# Interface changes in a nanobody designed against L-2,4-diaminobutyric acid acetyltransferase

The target was L-2,4-diaminobutyric acid acetyltransferase from Arcobacteraceae.

Target sequence: METEIKLREPVKSDGKNIFNLIKRCKPLDVNSEYLYLLQSTYFKSTCSVATLDNDAIGFISGYLAPNEKNVLFIWQVAVDERARGKSVAKRLLQEILNRDFCNDVEYIHTTISPDNESSKRFFEKFAKDLDANIETSVLFDNEDFSEGHEKEVLFKIGPFKKGNK

Starting nanobody sequence: QVQLQESGGGLVQPGGSLRLSCAASGSLSDDNIVGWYRQVPGKERELVATIFGRDNPHFADSARGRFTISRGNAKNTVYLQMNNLKPEDTAVYYCWSINILRKGGETWGQGTQVTVSS

Predicted complex (target, then binder):
Amino acid sequence: METEIKLREPVKSDGKNIFNLIKRCKPLDVNSEYLYLLQSTYFKSTCSVATLDNDAIGFISGYLAPNEKNVLFIWQVAVDERARGKSVAKRLLQEILNRDFCNDVEYIHTTISPDNESSKRFFEKFAKDLDANIETSVLFDNEDFSEGHEKEVLFKIGPFKKGNK
Amino acid sequence: QVQLQESGGGLVQPGGSLRLSCAASGSLSDDNIVGWYRQVPGKERELVATIFGRDNPHFADSARGRFTISRGNAKNTVYLQMNNLKPEDTAVYYCWSINILRKGGETWGQGTQVTVSS
Repeated sequence: METEIKLREPVKSDGKNIFNLIKRCKPLDVNSEYLYLLQSTYFKSTCSVATLDNDAIGFISGYLAPNEKNVLFIWQVAVDERARGKSVAKRLLQEILNRDFCNDVEYIHTTISPDNESSKRFFEKFAKDLDANIETSVLFDNEDFSEGHEKEVLFKIGPFKKGNK
Repeated sequence: QVQLQESGGGLVQPGGSLRLSCAASGSLSDDNIVGWYRQVPGKERELVATIFGRDNPHFADSARGRFTISRGNAKNTVYLQMNNLKPEDTAVYYCWSINILRKGGETWGQGTQVTVSS
């Protein structure tokens, strides 16, 4: 008889707990607490937090693309060890997509470093479960290094089936 | 990594206006969120306004209706127009940017002082 994991939009008071979650989710890049406060207030409609006993154990941050209204960009996916094996990342992403704010979303875009196998598997499985296509392209930053080893791969996932989850 | 430099701070009377500028060392794309935070000594920085791309502004409640944020025609400048300034707007104002395509790519400016006093 375990406490149920709750999924919801974040609120301002979640910002510190989300920041601490990101810090313990290696190897995620950690941004300042001010970003997570912004995500929990002004971008809350495209972010989702999973809580257990009032602690943040999962978080997805996302944004609607400013030039492509049918595209949800997913920034970070973080899941605490306590939430593993319970499909928390999938449930968080579905919760965002099912919101009225996201009714027109047909595609998910995300960037994945080539060495991030767990994120790659997550998004590949998510796409497969929703019978959605995946397209990839190599994304270069403005500081093109001669090494060529720090490329980011853009994943475009969709379209999603209408009316079904 | 983009570097940010603020200008336009100074001393102004209550009810007055100032326009802050933030110049980036390179182009800011539509994938940048750019904004302004402010800090009163002894307190945490607080959000003032952000703009995502060119047309998606967001404002803190303290700024809504008095401040506007815009990108310049050049792709490397962001402006904060501050109207009807009050003594409680006195702070160091920091330009801030992050690119959503690059994880961990936060950049802060050095800050510019705004003082609202008679």

All structures and outcomes were computed from models of the binding interface, not measured.

## 1. N99Q/L101F

The mutant N99Q/L101F greatly underperformed the starting design in silico and could not be placed reliably on the target. Binder L101, in CDR3, had rested against target F73, T111 and L139, while binder N99 only grazed target W75. Both replacements were larger and may have crowded the loop. The starting sequence remained the working design.

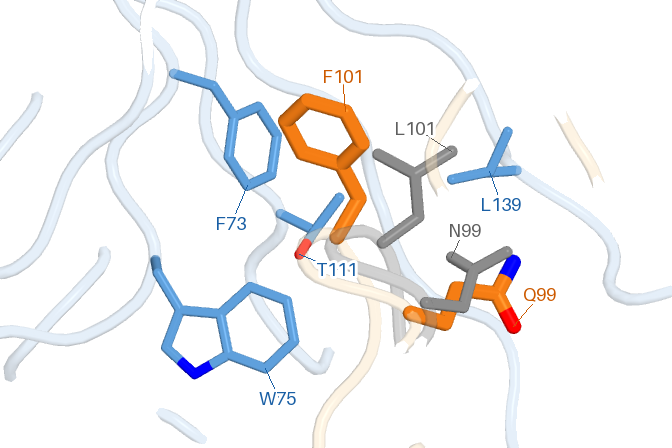
N99Q/L101F is overlaid on the earlier pose near target F73, W75, T111 and L139, with old side chains gray, new ones orange and target residues blue. Throughout, dashed lines are the polar contacts of just the one model drawn; a bond that most other predictions lack is treated as absent in the text.

## 2. I100L/L101Y

I100L/L101Y was predicted to bind far more weakly than the working design. Binder I100 had lain among the rings of target Y63, F73 and W75, sharing F73 with its neighbour. No dependable binding mode remained, perhaps because shifting a branch and adding a bulky phenol spoiled a close hydrophobic fit.

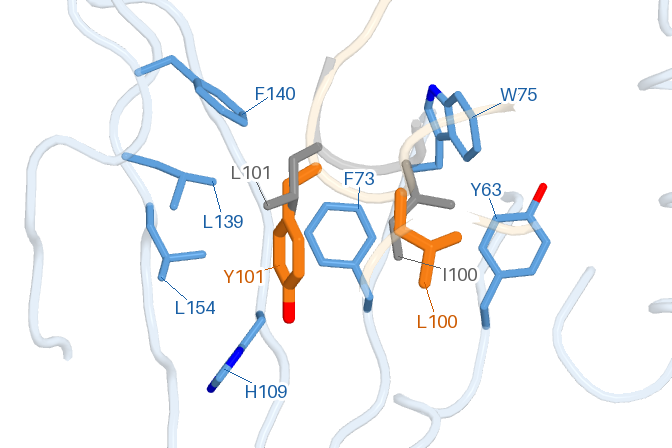
I100L/L101Y is shown with target residues including Y63, F73, W75 and L139.

## 3. D30T/N99F

By the model, D30T/N99F was much less likely to bind. Binder D30, in CDR1, had hydrogen-bonded to target N67. Threonine removed the carboxylate, while phenylalanine put a large ring at the binder's marginal contact with target W75. The complex was too uncertain to show which mattered.

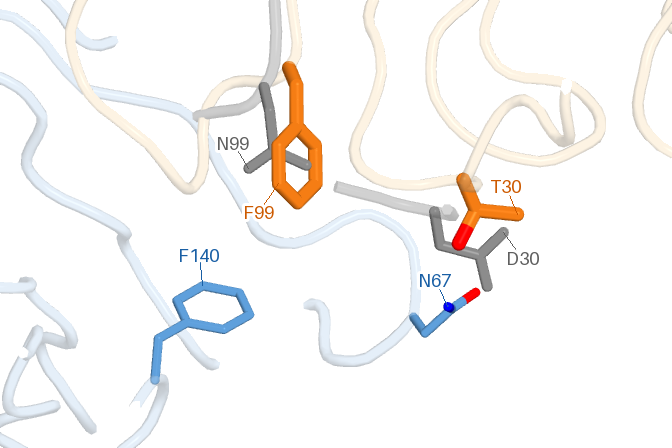
D30T/N99F appears beside target N67 and F140.

## 4. F52L/F59I

The CDR2 changes F52L/F59I were expected to hurt severely, leaving no trustworthy pose. Binder F52 had leaned on target Y63 and P66, and the backbone of binder F59 had hydrogen-bonded to target Y42. Aromatic faces pair well with tyrosine and proline rings, an advantage leucine may have lost. Any effect of isoleucine on the backbone bond would have been indirect.

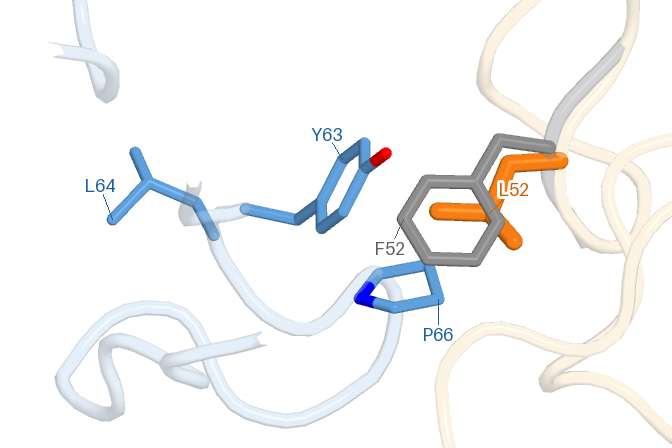
F52L is overlaid on the earlier pose beside target Y63, L64 and P66.

## 5. I98V/I100L

I98V/I100L was predicted to weaken binding sharply. Binder I98 had touched target L35 and W75, and binder I100 had met the same tryptophan. Both replacements stayed aliphatic, yet the nanobody's placement became uncertain, suggesting that side-chain length or branching mattered beyond hydrophobicity alone.

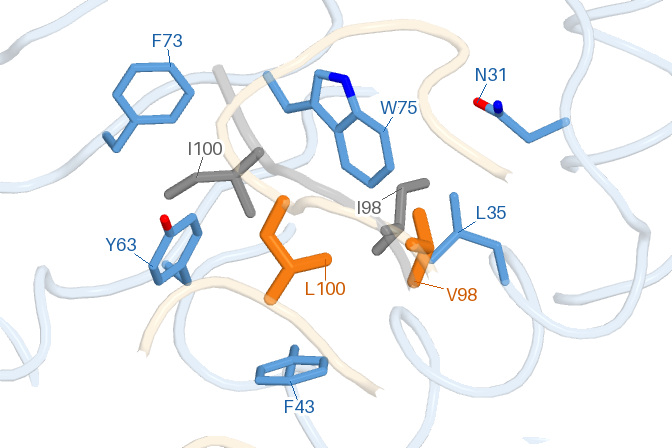
I98V/I100L is drawn with target residues including L35, Y63, F73 and W75.

## 6. S27R/F52Y

S27R/F52Y underperformed by a wide margin in silico and gave no convincing complex. Binder S27 had made no lasting target contact, so contacts could not explain any effect of arginine. At binder position 52, tyrosine kept the ring but added a hydroxyl, which may have been hard to accommodate against target Y63 and P66.

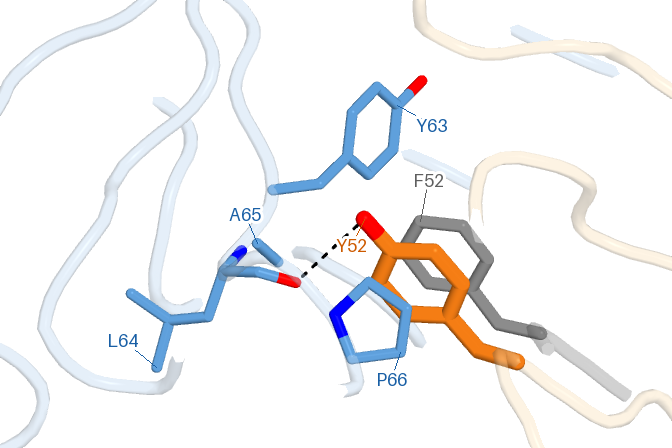
F52Y is shown beside target Y63, L64, A65 and P66.

## 7. F52H/G104A

With F52H/G104A, the model found binding much less likely and settled on no clear orientation. Histidine offered target Y63 and P66 a smaller, more polar ring. Binder G104 had only brushed target D29 and N31, although alanine could have restricted the loop's backbone.

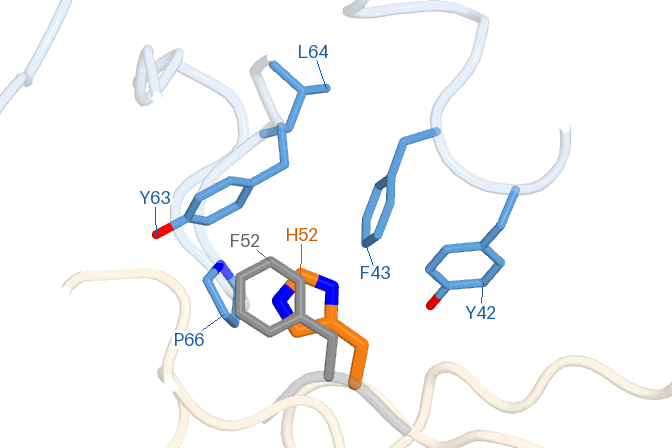
F52H appears with target Y42, F43, Y63, L64 and P66.

## 8. F52I/I100V

Far weaker binding was predicted for F52I/I100V. Both binder positions had contacted target Y63, and both side chains became smaller. Reduced coverage of this aromatic surface was a plausible cause, though the new contacts could not be assigned.

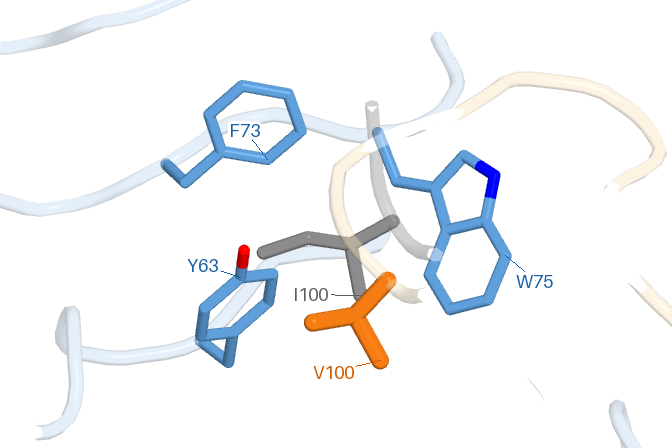
I100V is shown with target Y63, F73 and W75.

## 9. N56F/K103I

N56F/K103I was expected to hurt binding greatly. Binder K103 had lain against target D29 and hydrogen-bonded to the backbone of target W75 and T111, whereas binder N56 scarcely reached target P66. An isoleucine side chain cannot donate such bonds, which may explain why no reliable pose emerged, although the added phenylalanine could have contributed.

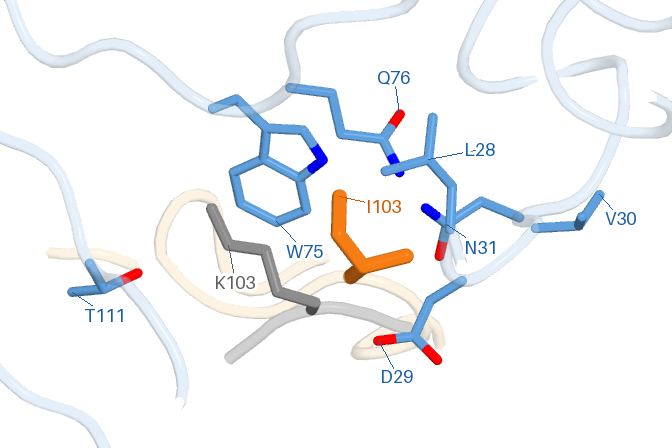
K103I is overlaid on the earlier pose among target residues including D29, N31, W75 and T111.

## 10. D31L/G104S

D31L/G104S outperformed the working design in silico. Binder D31 had lacked a steady partner, but leucine lightly touched target P66, and binder S104 sat more firmly against target D29 than glycine had. Elsewhere, binder L47 gained contact with target L37, while target Y42 met binder T50 and hydrogen-bonded to the backbone of binder V48. Binder I98 and I100 lost their packing against target W75.

The benefit may therefore have involved a small resettling of the interface, and neither change could be credited alone. Both were carried forward into the new working design.

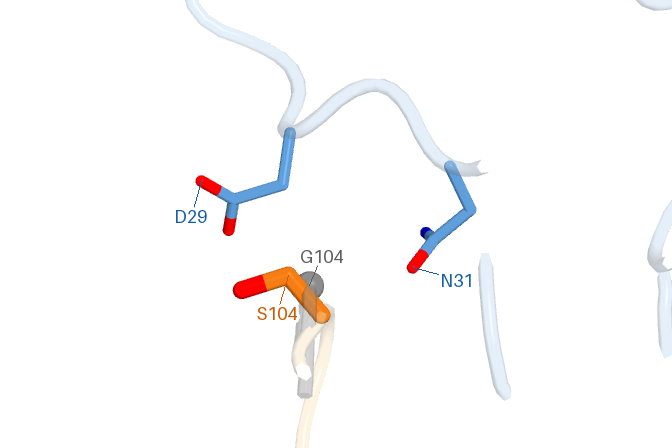
G104S is shown beside target D29 and N31.

## 11. F52L/H58N

F52L/H58N was predicted to bind more weakly than the new working design. Binder F52 had contacted target F43, Y63 and P66, but leucine kept only P66. Binder N58 still touched target Y42, yet lacked histidine's hydrogen bond to that residue's backbone and its contact with target F43.

The recently gained contacts of binder L47, V48 and T50 also disappeared. Gains elsewhere, including binder I98 returning to target W75, apparently did not compensate for the missing rings.

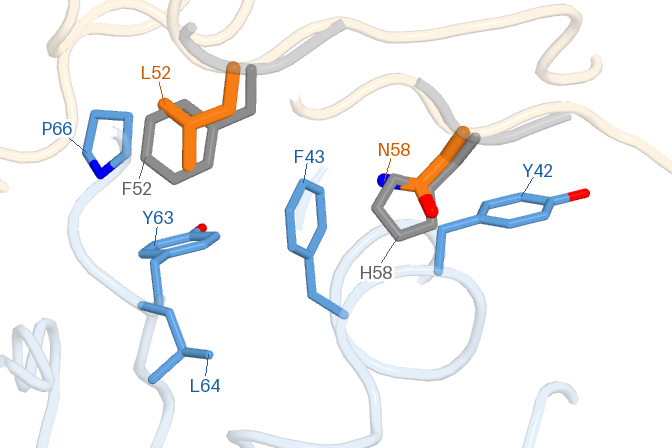
F52L/H58N appears with target Y42, F43, Y63, L64 and P66.

## 12. F52M/S104H

In silico, F52M/S104H underperformed the working design. Binder M52 lay against target A65 and P66, giving up F43 and Y63. Binder H104 exchanged serine's contact with target D29 for packing and a hydrogen bond with target H149. Binder L47, V48 and T50 again lost their newer contacts. A flexible thioether seemed a poor substitute for a ring, though its effect was not isolated.

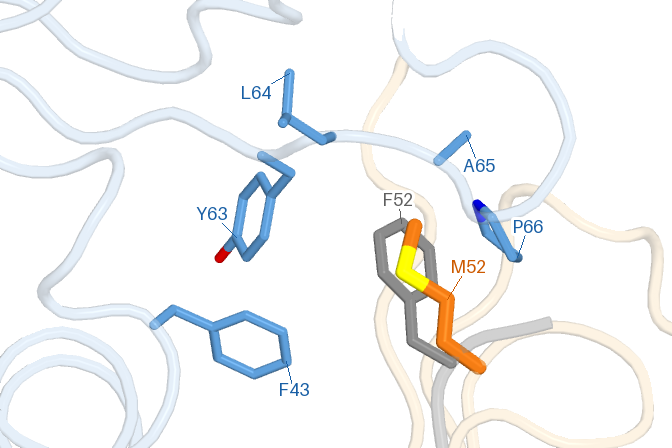
F52M is drawn beside target F43, Y63, L64, A65 and P66.

## 13. F52L/E106D

F52L/E106D was predicted to weaken binding drastically, with no credible pose. Binder E106 had contacted target N31 and hydrogen-bonded to both the backbone and side chain of target S32. Aspartate kept the charge but shortened the reach. Because mutant 11 had retained a pose with F52L, E106D was the likelier cause of this loss, alone or in combination.

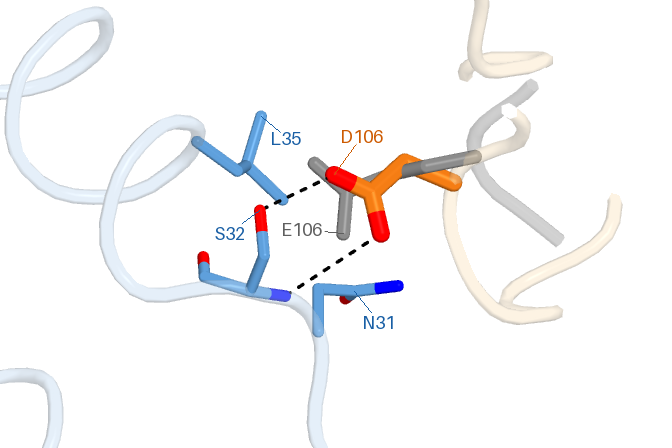
E106D is shown with target N31, S32 and L35.

## 14. K103N/E106H

The model rated K103N/E106H far less likely to bind and could not position it with confidence. In the working design, binder K103 and E106 formed hydrogen bonds spanning target N31, S32, W75 and T111. The replacements were still polar but probably lacked the reach, charge or geometry to sustain that network.

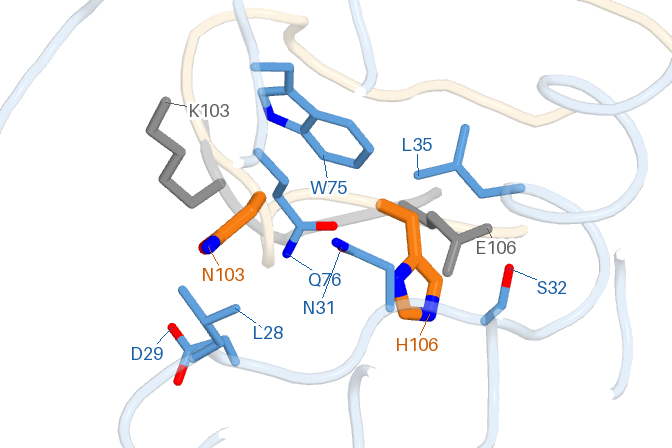
K103N/E106H appears among target residues including D29, N31, S32 and W75.

## 15. L31I/R102T

L31I/R102T was expected to hurt binding substantially. Binder R102 had formed a salt bridge with target D141 and, through its backbone, a hydrogen bond to target W75. Threonine instead touched target F145, while binder I31 lost leucine's light contact with target P66. The newer contacts of binder L47, V48 and T50 vanished too. Fresh packing, including binder L101 against target F140, apparently could not offset these losses.

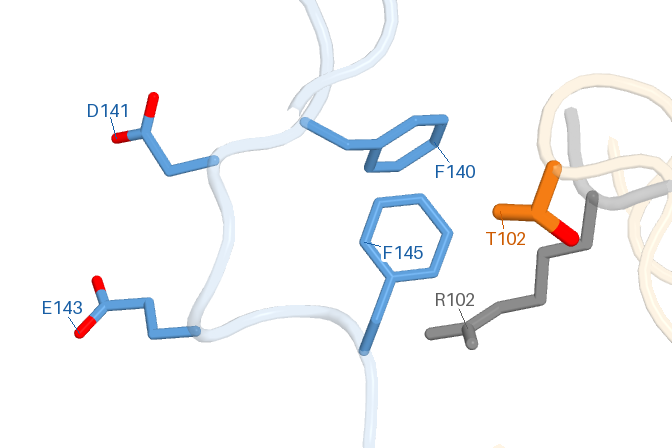
R102T is shown beside target F140, D141, E143 and F145.

## 16. L31F/P57K

L31F/P57K was predicted to bind more tightly than the working design. Binder F31 settled against target P66, which leucine had only grazed, and binder D30 also gained contact with that proline, although binder T50 lost target L38. An aromatic face against the proline ring plausibly explained the gain. Binder K57, like the proline it replaced, made no steady contact, but an indirect contribution remained possible. Both changes were kept.

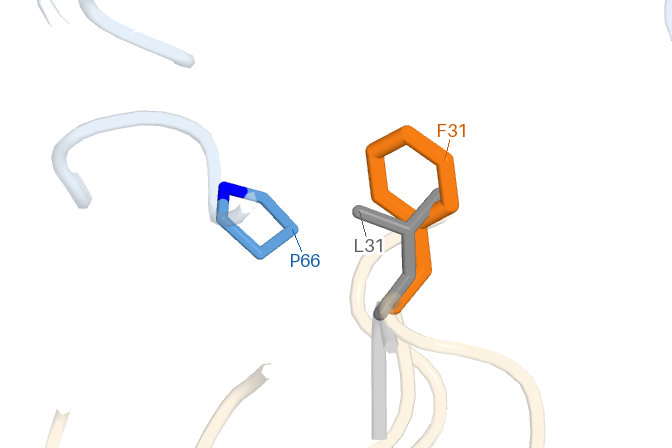
L31F is drawn with target P66.

## The final design and what the predictions favored

The best design overall combined D31F/P57K/G104S and far outperformed the starting design in silico, with a confidently modelled interface.

Final sequence: QVQLQESGGGLVQPGGSLRLSCAASGSLSDFNIVGWYRQVPGKERELVATIFGRDNKHFADSARGRFTISRGNAKNTVYLQMNNLKPEDTAVYYCWSINILRKSGETWGQGTQVTVSS

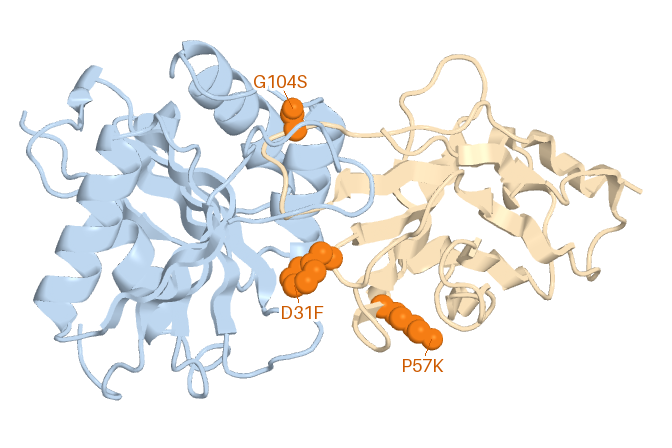
The whole final complex is shown with the target pale blue, the binder pale orange and the side chains of D31F/P57K/G104S as orange spheres.

The predictions favored rings against the target surface formed by Y42, F43, Y63 and P66, supplied by binder F31, F52 and H58. In CDR3, they favored aliphatic binder I100 and L101 against target F73 and its neighbours, and a small serine at binder position 104 beside target D29. They also favored keeping the long, charged binder residues R102, K103 and E106, whose backbones or side chains hydrogen-bonded to target N31, S32, W75 and T111. Binder Y37, E44, R45 and W108 surrounded target Y34, and binder L47 and W96 covered target L38, but these positions were never varied.

Because every mutant paired two changes, preferences at single positions remained inferences. Within that limit, the predictions argued against replacing binder F52, reshaping or enlarging binder residues 98 to 101, and shortening or neutralizing the charged CDR3 side chains. They favored preserving that core while building up light contacts at target P66 and D29.